# Mutating a nanobody against a Campylobacter NifU domain

The surface this nanobody covers is a patch of helices, strands and loops, with both nonpolar and charged side chains. It belongs to the NIF system FeS cluster assembly NifU C-terminal domain-containing protein of an unclassified Campylobacter.

Target sequence: MLPFSDEELIEPAKASLAKNLYILERDGGGLEFLGVKNGVVYIKLIGACSGCVASHTTLKYALEKNLKIDIHPDLTLINLNGGKDEFAKL

Starting nanobody: QVQLQESGGGLVQAGGSLRLSCAASGRTSSINIMGWFRKAPGKEREFVAAIKLSNGRTYYADSVKGRFAFSRDNAKNTVYLQMNSLKPEDTAVYYCVAETKRGGLLIILDDIDYWGQGTQVTVSS

Backbone model:
């Protein structure tokens, strides 16, 4: 159980993602930050690698690993292909 | 303070093309990222395209990749979105946006500082 609210996690999550964004930028990729809900950080991958399932999995785990290191081991990260519309329905 | 003015919207048949323009004025030297979002009826605002001004690298949503092309004027105050092979699903109000706070390409809707007033694009079948 996280000792932080979803609201408290927003800025730390953005900072961790921004710090590690170079992983995506080298391949011409980026991400959209969608939000945090129930200790899960939601993003949408964009750019050159957005259509490759294996690439999405590798990028997800790299970013998630850094979230766990930077903030808390119970944090997880999910890529929502439906973006903000999908996040709003959670 | 930055002001953004879009133009180039209109009505076009499916398969057609439009070119959107966005002119920035004011403190334009503070802009790190320029881009486009769109709002269709009944949907949340969604990312379309962006350019990181420091290196000129462009980024696209999957739904428009290969059909839309971002470019900028040599004067650096105007960006364009060339929209080709338009589909009815592209019908939306298109907003030019500018972000002044982050140095990397991390697209955060809530962190976008400046929004244009929007230009309507309607694609008929």
């Amino acid at each position: 159980m996280l000792p932080f609210s979803d609201e408290e996690l927003i800025e730390p999550a953005k900072a961790s993602l921004a710090k590690n964004l170079y992983i995506l930028e080298r391949d011409g990729g980026g991400l959209e930050f969608l939000g945090v809900k129930n200790g899960v950080v939601y993003i949408k991958l964009i750019g050159a690698c957005s259509g490759c399932v294996a690439s999405h999995t590798t990028l997800k785990y790299a970013l998630e690993k850094n979230l766990k290191i930077d903030i808390h081991p119970d944090l997880t990260l999910i890529n929502l292909n439906g973006g903000k519309d999908e996040f709003a329905k959670l | 303070q930055v002001q953004l003015q879009e133009s180039g919207g209109g009505l076009v048949q499916a398969g057609g093309s439009l070119r959107l323009s966005c002119a920035a004025s004011g403190r334009t030297s503070s802009i790190n990222i320029m881009g486009w979002f769109r709002k269709a009826p009944g949907k949340e605002r969604e990312f379309v395209a962006a350019i990181k001004l420091s290196n000129g690298r462009t980024y696209y949503a999957d739904s428009v990749k290969g059909r839309f092309a971002f470019s900028r004027d040599n004067a650096k105050n105007t960006v364009y979105l060339q929209m080709n092979s338009l589909k009815p699903e592209d019908t939306a109000v298109y907003y030019c946006v500018a972000e002044t706070k982050r140095g990397g390409l991390l697209i955060i809707l809530d962190d976008i500082d400046y929004w244009g007033q929007g230009t309507q694009v309607t694609v008929s079948s």

All structures and outcomes here come from computation, not experiment. Numbering runs sequentially along each chain rather than following an antibody scheme. Every mutation is in the binder, and each step is compared with the reference, the best design so far. The first reference is the starting nanobody, which cannot be placed reliably on the target, so its contacts are unknown.

## Step 1: D111P

Q: Does replacing this CDR3 aspartate with proline compromise predicted recognition of the target?

A: Yes, it does. The binder's placement stays uncertain, so no contact explains the decline.

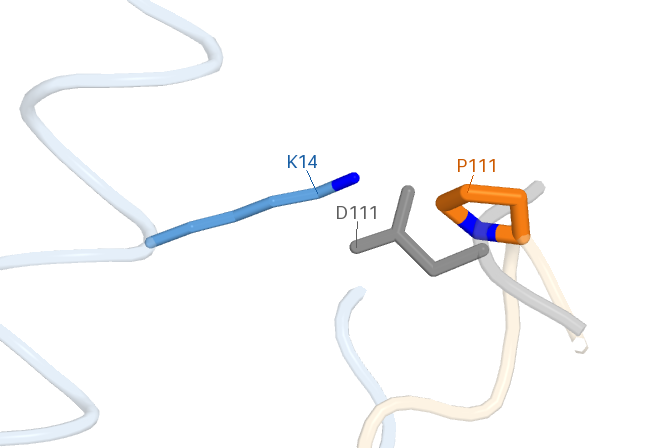
D111P near target K14, with old side chains in gray, new ones in orange and target residues in blue. Dashes in these pictures mark polar contacts in a single prediction; a bond that most other predictions lack is treated as absent in the text.

## Step 2: R57F and L105F

Q: Does putting phenylalanines in CDR2 and CDR3 sacrifice predicted binding strength?

A: Yes, strength is sacrificed. With no dependable model of the complex, neither ring can be singled out.

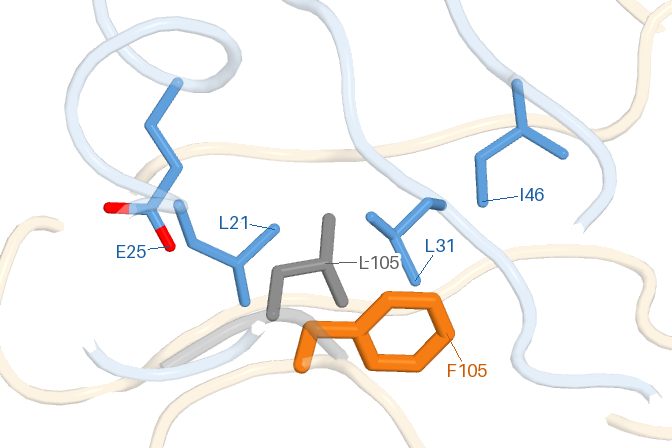
L105F with target L21, E25, L31 and I46.

## Step 3: Y59H, G104E and L105F

Q: With one CDR2 mutation and two in CDR3, how does this variant compare with the reference in predicted affinity?

A: It falls short, and its position on the target remains unresolved.

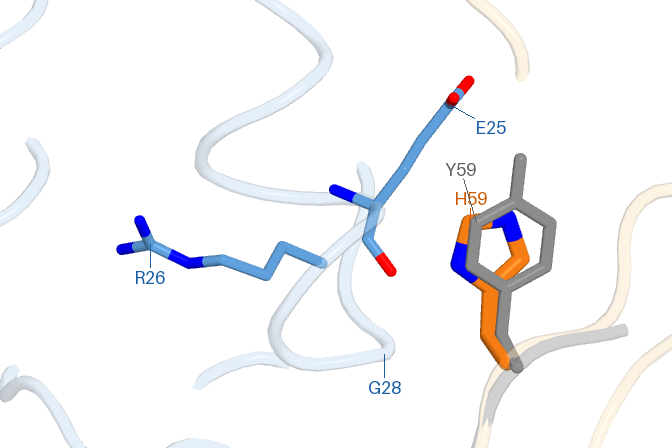
Y59H with target E25, R26 and G28, the old binder overlaid on the new pose.

## Step 4: Y59R

Q: Does arginine in place of this CDR2 tyrosine make a stronger predicted binder, or a weaker one?

A: A weaker one. A positive charge here brings no reliable placement either.

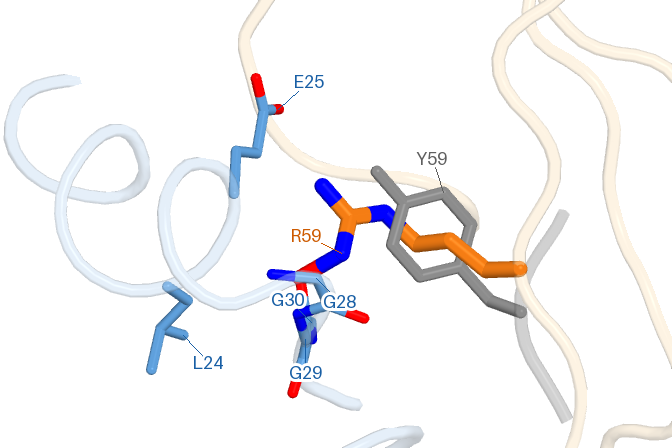
Y59R with target L24, E25, G28, G29 and G30.

## Step 5: K52L, T100L and R102K

Q: Do these mutations, one in CDR2 and two in CDR3, compromise predicted recognition?

A: Yes, recognition suffers, with no trustworthy contacts to show why. The starting nanobody remains the reference.

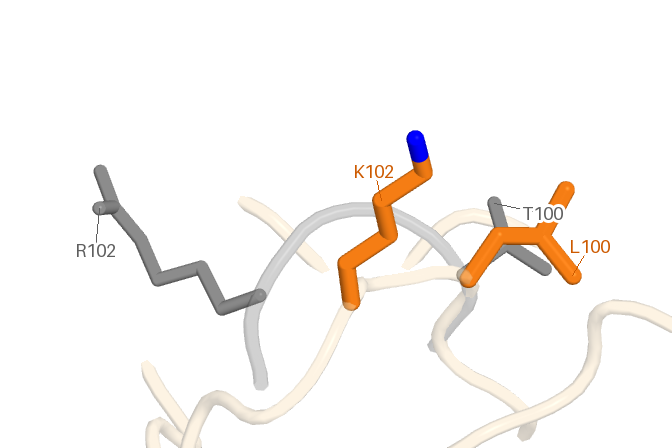
R102K and T100L, the old binder overlaid on the new pose, with no target residue close enough to draw.

## Step 6: L109E and D111E

Q: Does placing two glutamates in CDR3 sacrifice predicted strength?

A: No, strength improves, and the binder now has a well-defined position. Its E109 forms a salt bridge with target K84, and its E111 forms one with target K14, despite lying near the like-charged target E11. Pairing with two lysines probably anchors the loop, though the separate contributions are unknown. Both mutations are kept.

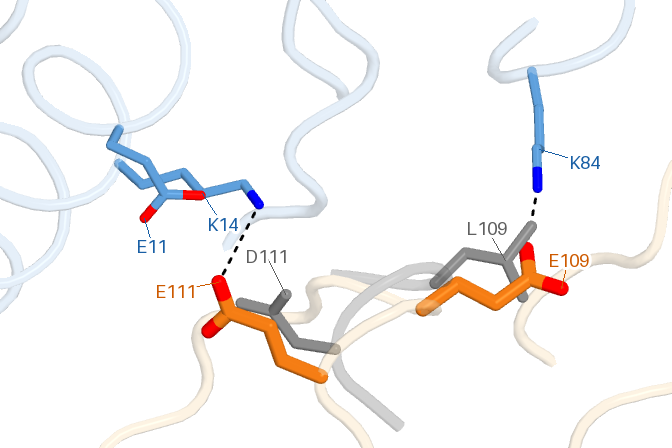
D111E and L109E with target E11, K14 and K84.

## Step 7: N32D, K52L and L106Y

Q: Binder N32 (CDR1) and K52 (CDR2) make no lasting contact, while L106 (CDR3) rests against target A18, L21 and L31. How does the variant compare in predicted affinity?

A: It outperforms the reference by a wide margin. Binder Y106 keeps the leucine's contacts, adds target K14 and L17, and hydrogen-bonds to the K14 backbone. Binder D32 stays clear of the target, and L52 only grazes target E25.

Nearby, binder R57 gains a salt bridge to target E25 as G104 loses its backbone hydrogen bond there. Binder L105 shifts from target G30 to I46, and Y59 leaves target G28. A larger ring with a polar tip plausibly suits this mostly nonpolar patch, but the gain belongs to the trio, which is carried forward.

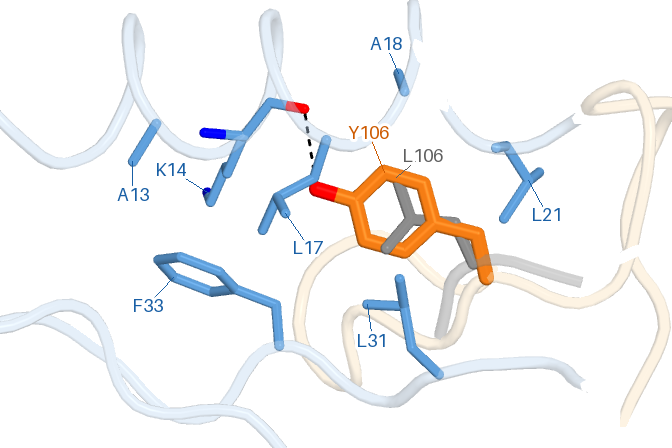
L106Y with target A13, K14, L17, A18, L21, L31 and F33.

## Step 8: E99D

Q: Binder E99, in CDR3, has no persistent target contact. Does shortening it make a stronger predicted binder, or a weaker one?

A: A stronger one. Binder D99 also stays off the target, but framework E44 now lies against target A88. The effect may be indirect, through loop shape. This becomes the reference.

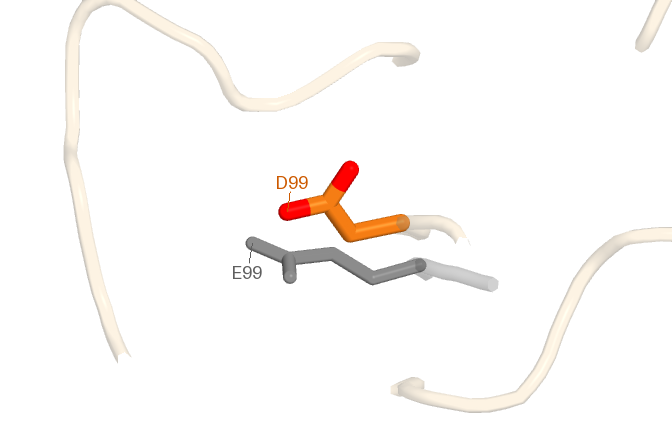
E99D, with no target residue close enough to draw.

## Step 9: R102V and G103Y

Q: In CDR3, R102 brushes target L21, and G103 brushes target L21 and E25. Do these mutations compromise predicted recognition?

A: Yes, severely, and the binder can no longer be placed reliably. The loop may need glycine's small size or flexibility, though the arginine is lost too.

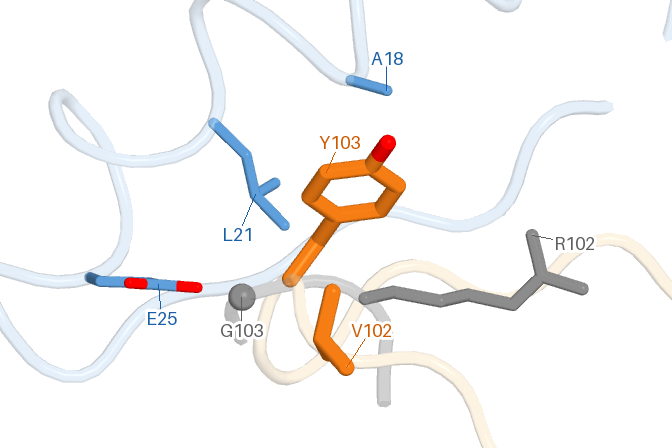
G103Y and R102V with target A18, L21 and E25.

## Step 10: L52A, R102T and E109V

Q: Binder L52 and R102 lightly touch target E25 and L21, respectively. Binder E109, near target E32, lies against target K84 and forms a salt bridge with it. Does replacing all three sacrifice predicted strength?

A: Yes, a great deal, and the placement becomes uncertain. Valine cannot pair with lysine's charge, which is one likely cost among three changes.

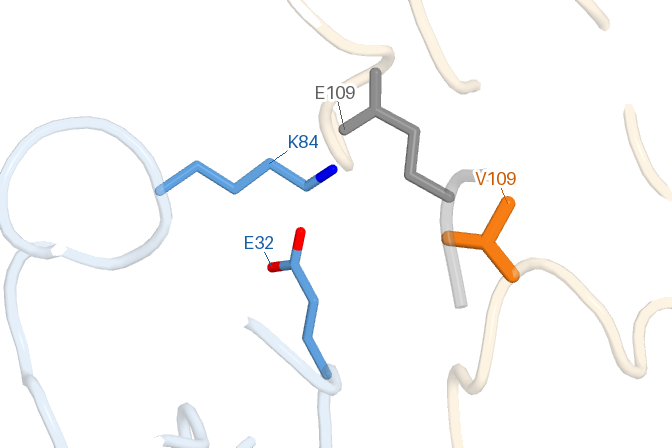
E109V with target E32 and K84.

## Step 11: I31L, T100K and K101P

Q: Binder I31 (CDR1), T100 and K101 (both CDR3) have no regular contact with the target. How does the variant compare in predicted affinity?

A: It outperforms the reference and replaces it. The new residues make no lasting contact either, so the interface offers no explanation. Proline might stiffen CDR3 helpfully, but it is not tested alone.

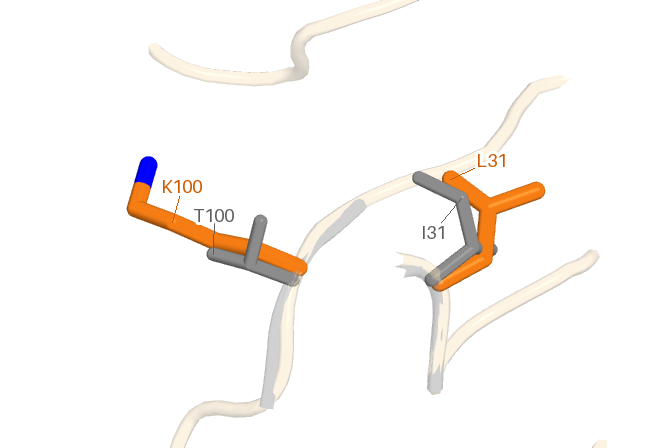
I31L and T100K, with no target residue close enough to draw.

## Step 12: R102K, G103L and I107L

Q: Binder R102 and G103 skim target L21, with G103 also skimming E25. Binder I107, further along CDR3, rests on target E32 and makes backbone hydrogen bonds with target L31 and F33. Is the variant predicted to be stronger or weaker?

A: Far weaker, with no dependable placement. Bulk at position 103 is again a suspect, although even the two conservative swaps could disturb the loop.

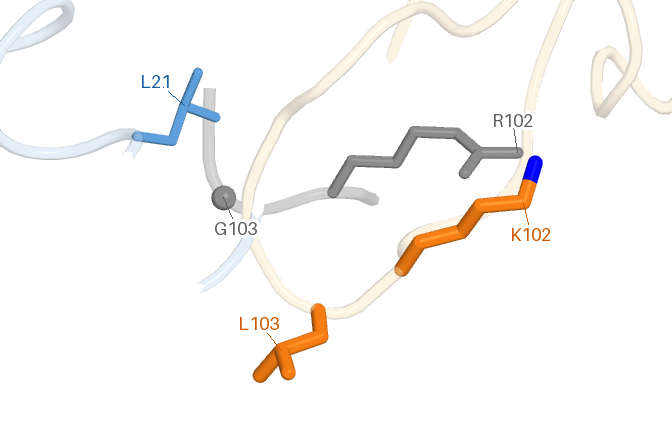
G103L and R102K with target L21, the variant overlaid on the earlier design's pose.

## Step 13: Y59E, G103L and Y106D

Q: Binder Y59 lies against target G29 and I46, and G103 grazes target L21 and E25. Binder Y106 covers target K14, L17, A18, L21 and L31 and hydrogen-bonds to the K14 backbone. Do these mutations compromise predicted recognition?

A: Yes, badly, and the binder's position is again unresolved. Acids are probably poor substitutes for rings on largely nonpolar surfaces, and the glycine is gone as well.

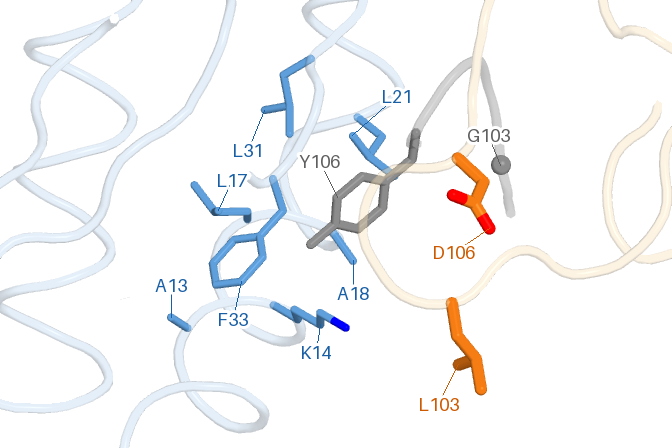
Y106D and G103L with target A13, K14, L17, A18, L21, L31 and F33.

## Step 14: R102I

Q: Binder R102 makes only glancing contact with target L21. Does isoleucine here sacrifice predicted strength?

A: Yes, strength is sacrificed. Binder I102 makes the same light contact, and I107 even gains packing against target I46. The loss traces to this one mutation, but the contacts do not explain it.

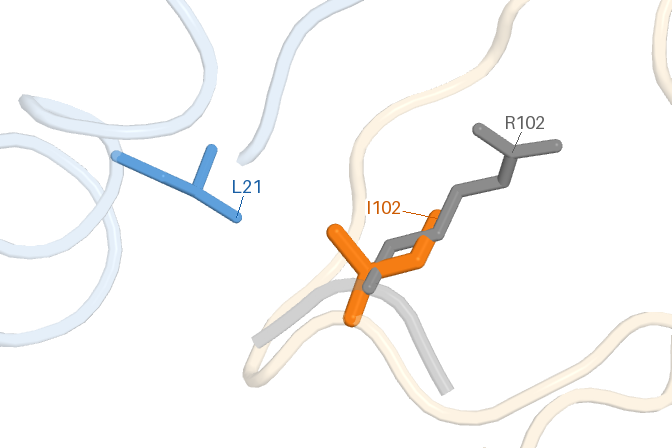
R102I with target L21.

## Step 15: Y106F, I107F and E109F

Q: Binder Y106 spans the patch around target L21 and bonds to the K14 backbone, I107 pairs with the target strand at L31 and F33, and E109 forms a salt bridge with target K84. How does the triple phenylalanine variant compare in predicted affinity?

A: It falls far short. Binder F106 keeps most of the packing and reaches target F33, but loses target K14 and the hydrogen bond. Binder F107 preserves the strand pairing, while F109 touches target K84 without a salt bridge. Framework E44 also loses its salt bridge to target K84 and its contact with A88.

Binder Y59 and I108 gain packing on target G28 and F33, respectively, but this apparently cannot repay the lost polar bonds.

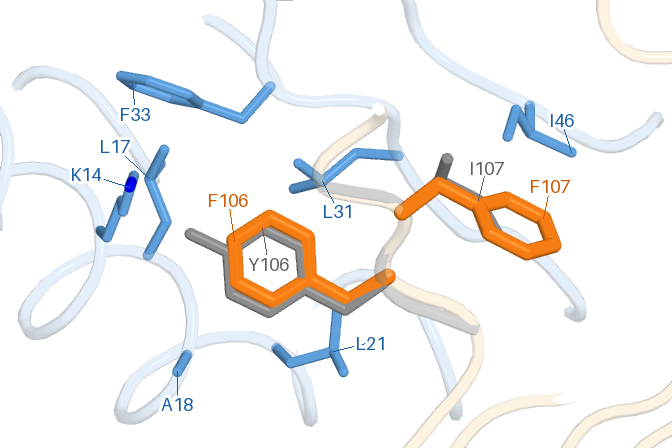
Y106F and I107F with target K14, L17, A18, L21, L31, F33 and I46.

## Step 16: I107W and E111D

Q: Binder I107 pairs with the target strand and rests on its E32, while E111 forms a salt bridge with target K14, near E11. Is this variant a stronger predicted binder, or a weaker one?

A: A much weaker one, although both new residues keep those contacts. Binder I108 gains target F33, but E44 loses its salt bridge to target K84, and Y106 no longer packs against target K14. A bulkier ring or a shorter acid may shift the binder enough to loosen its neighbors' hold.

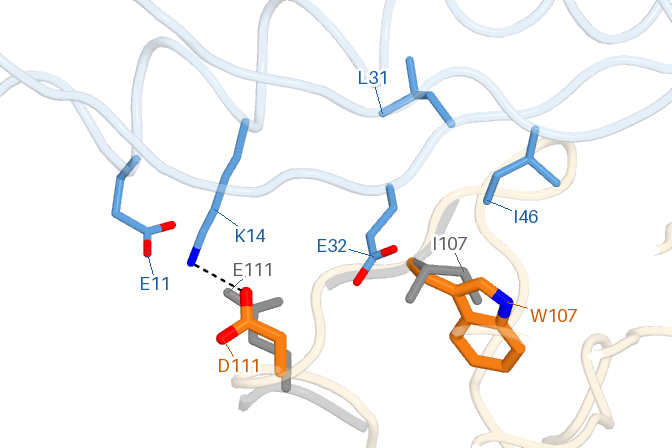
I107W and E111D with target E11, K14, L31, E32 and I46.

## The resulting design

The best design overall is the step 11 variant, carrying I31L, N32D, K52L, E99D, T100K, K101P, L106Y, L109E and D111E. It is predicted to bind far better than the starting nanobody, through a confidently modelled interface.

Final sequence: QVQLQESGGGLVQAGGSLRLSCAASGRTSSLDIMGWFRKAPGKEREFVAAILLSNGRTYYADSVKGRFAFSRDNAKNTVYLQMNSLKPEDTAVYYCVADKPRGGLYIIEDEIDYWGQGTQVTVSS

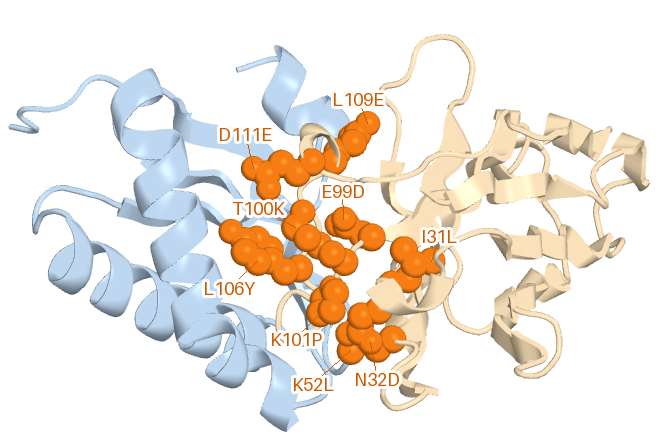
The final complex, with the target in pale blue, the binder in pale orange and side chains that differ from the start as orange spheres.

## What this target wants

The predictions favor an interface centered on CDR3. Binder L105 and I107 make backbone hydrogen bonds to the target strand at L31 and F33, with medium-sized nonpolar side chains at both positions. Tyrosine at 106 covers the patch around target L17, A18 and L21 and bonds to the K14 backbone. Glutamates at 109 and 111 pair with target K84 and K14, and I108 also rests on K14.

Outside CDR3, binder E44 adds a second salt bridge to target K84, and K43 and E44 meet target D85. Binder F47 and Y59 cover target I46, R57 bonds to the backbone of target E25, and D62 and K65 hydrogen-bond to target S50.

The predictions disfavor isoleucine in place of binder R102. Less certainly, because these mutations come in groups, they argue against bulk at 103, large rings at 107, nonpolar residues at 109 and replacing tyrosine at 106. Positions off the interface also deserve attention, since mutations there improve predicted binding without touching the target.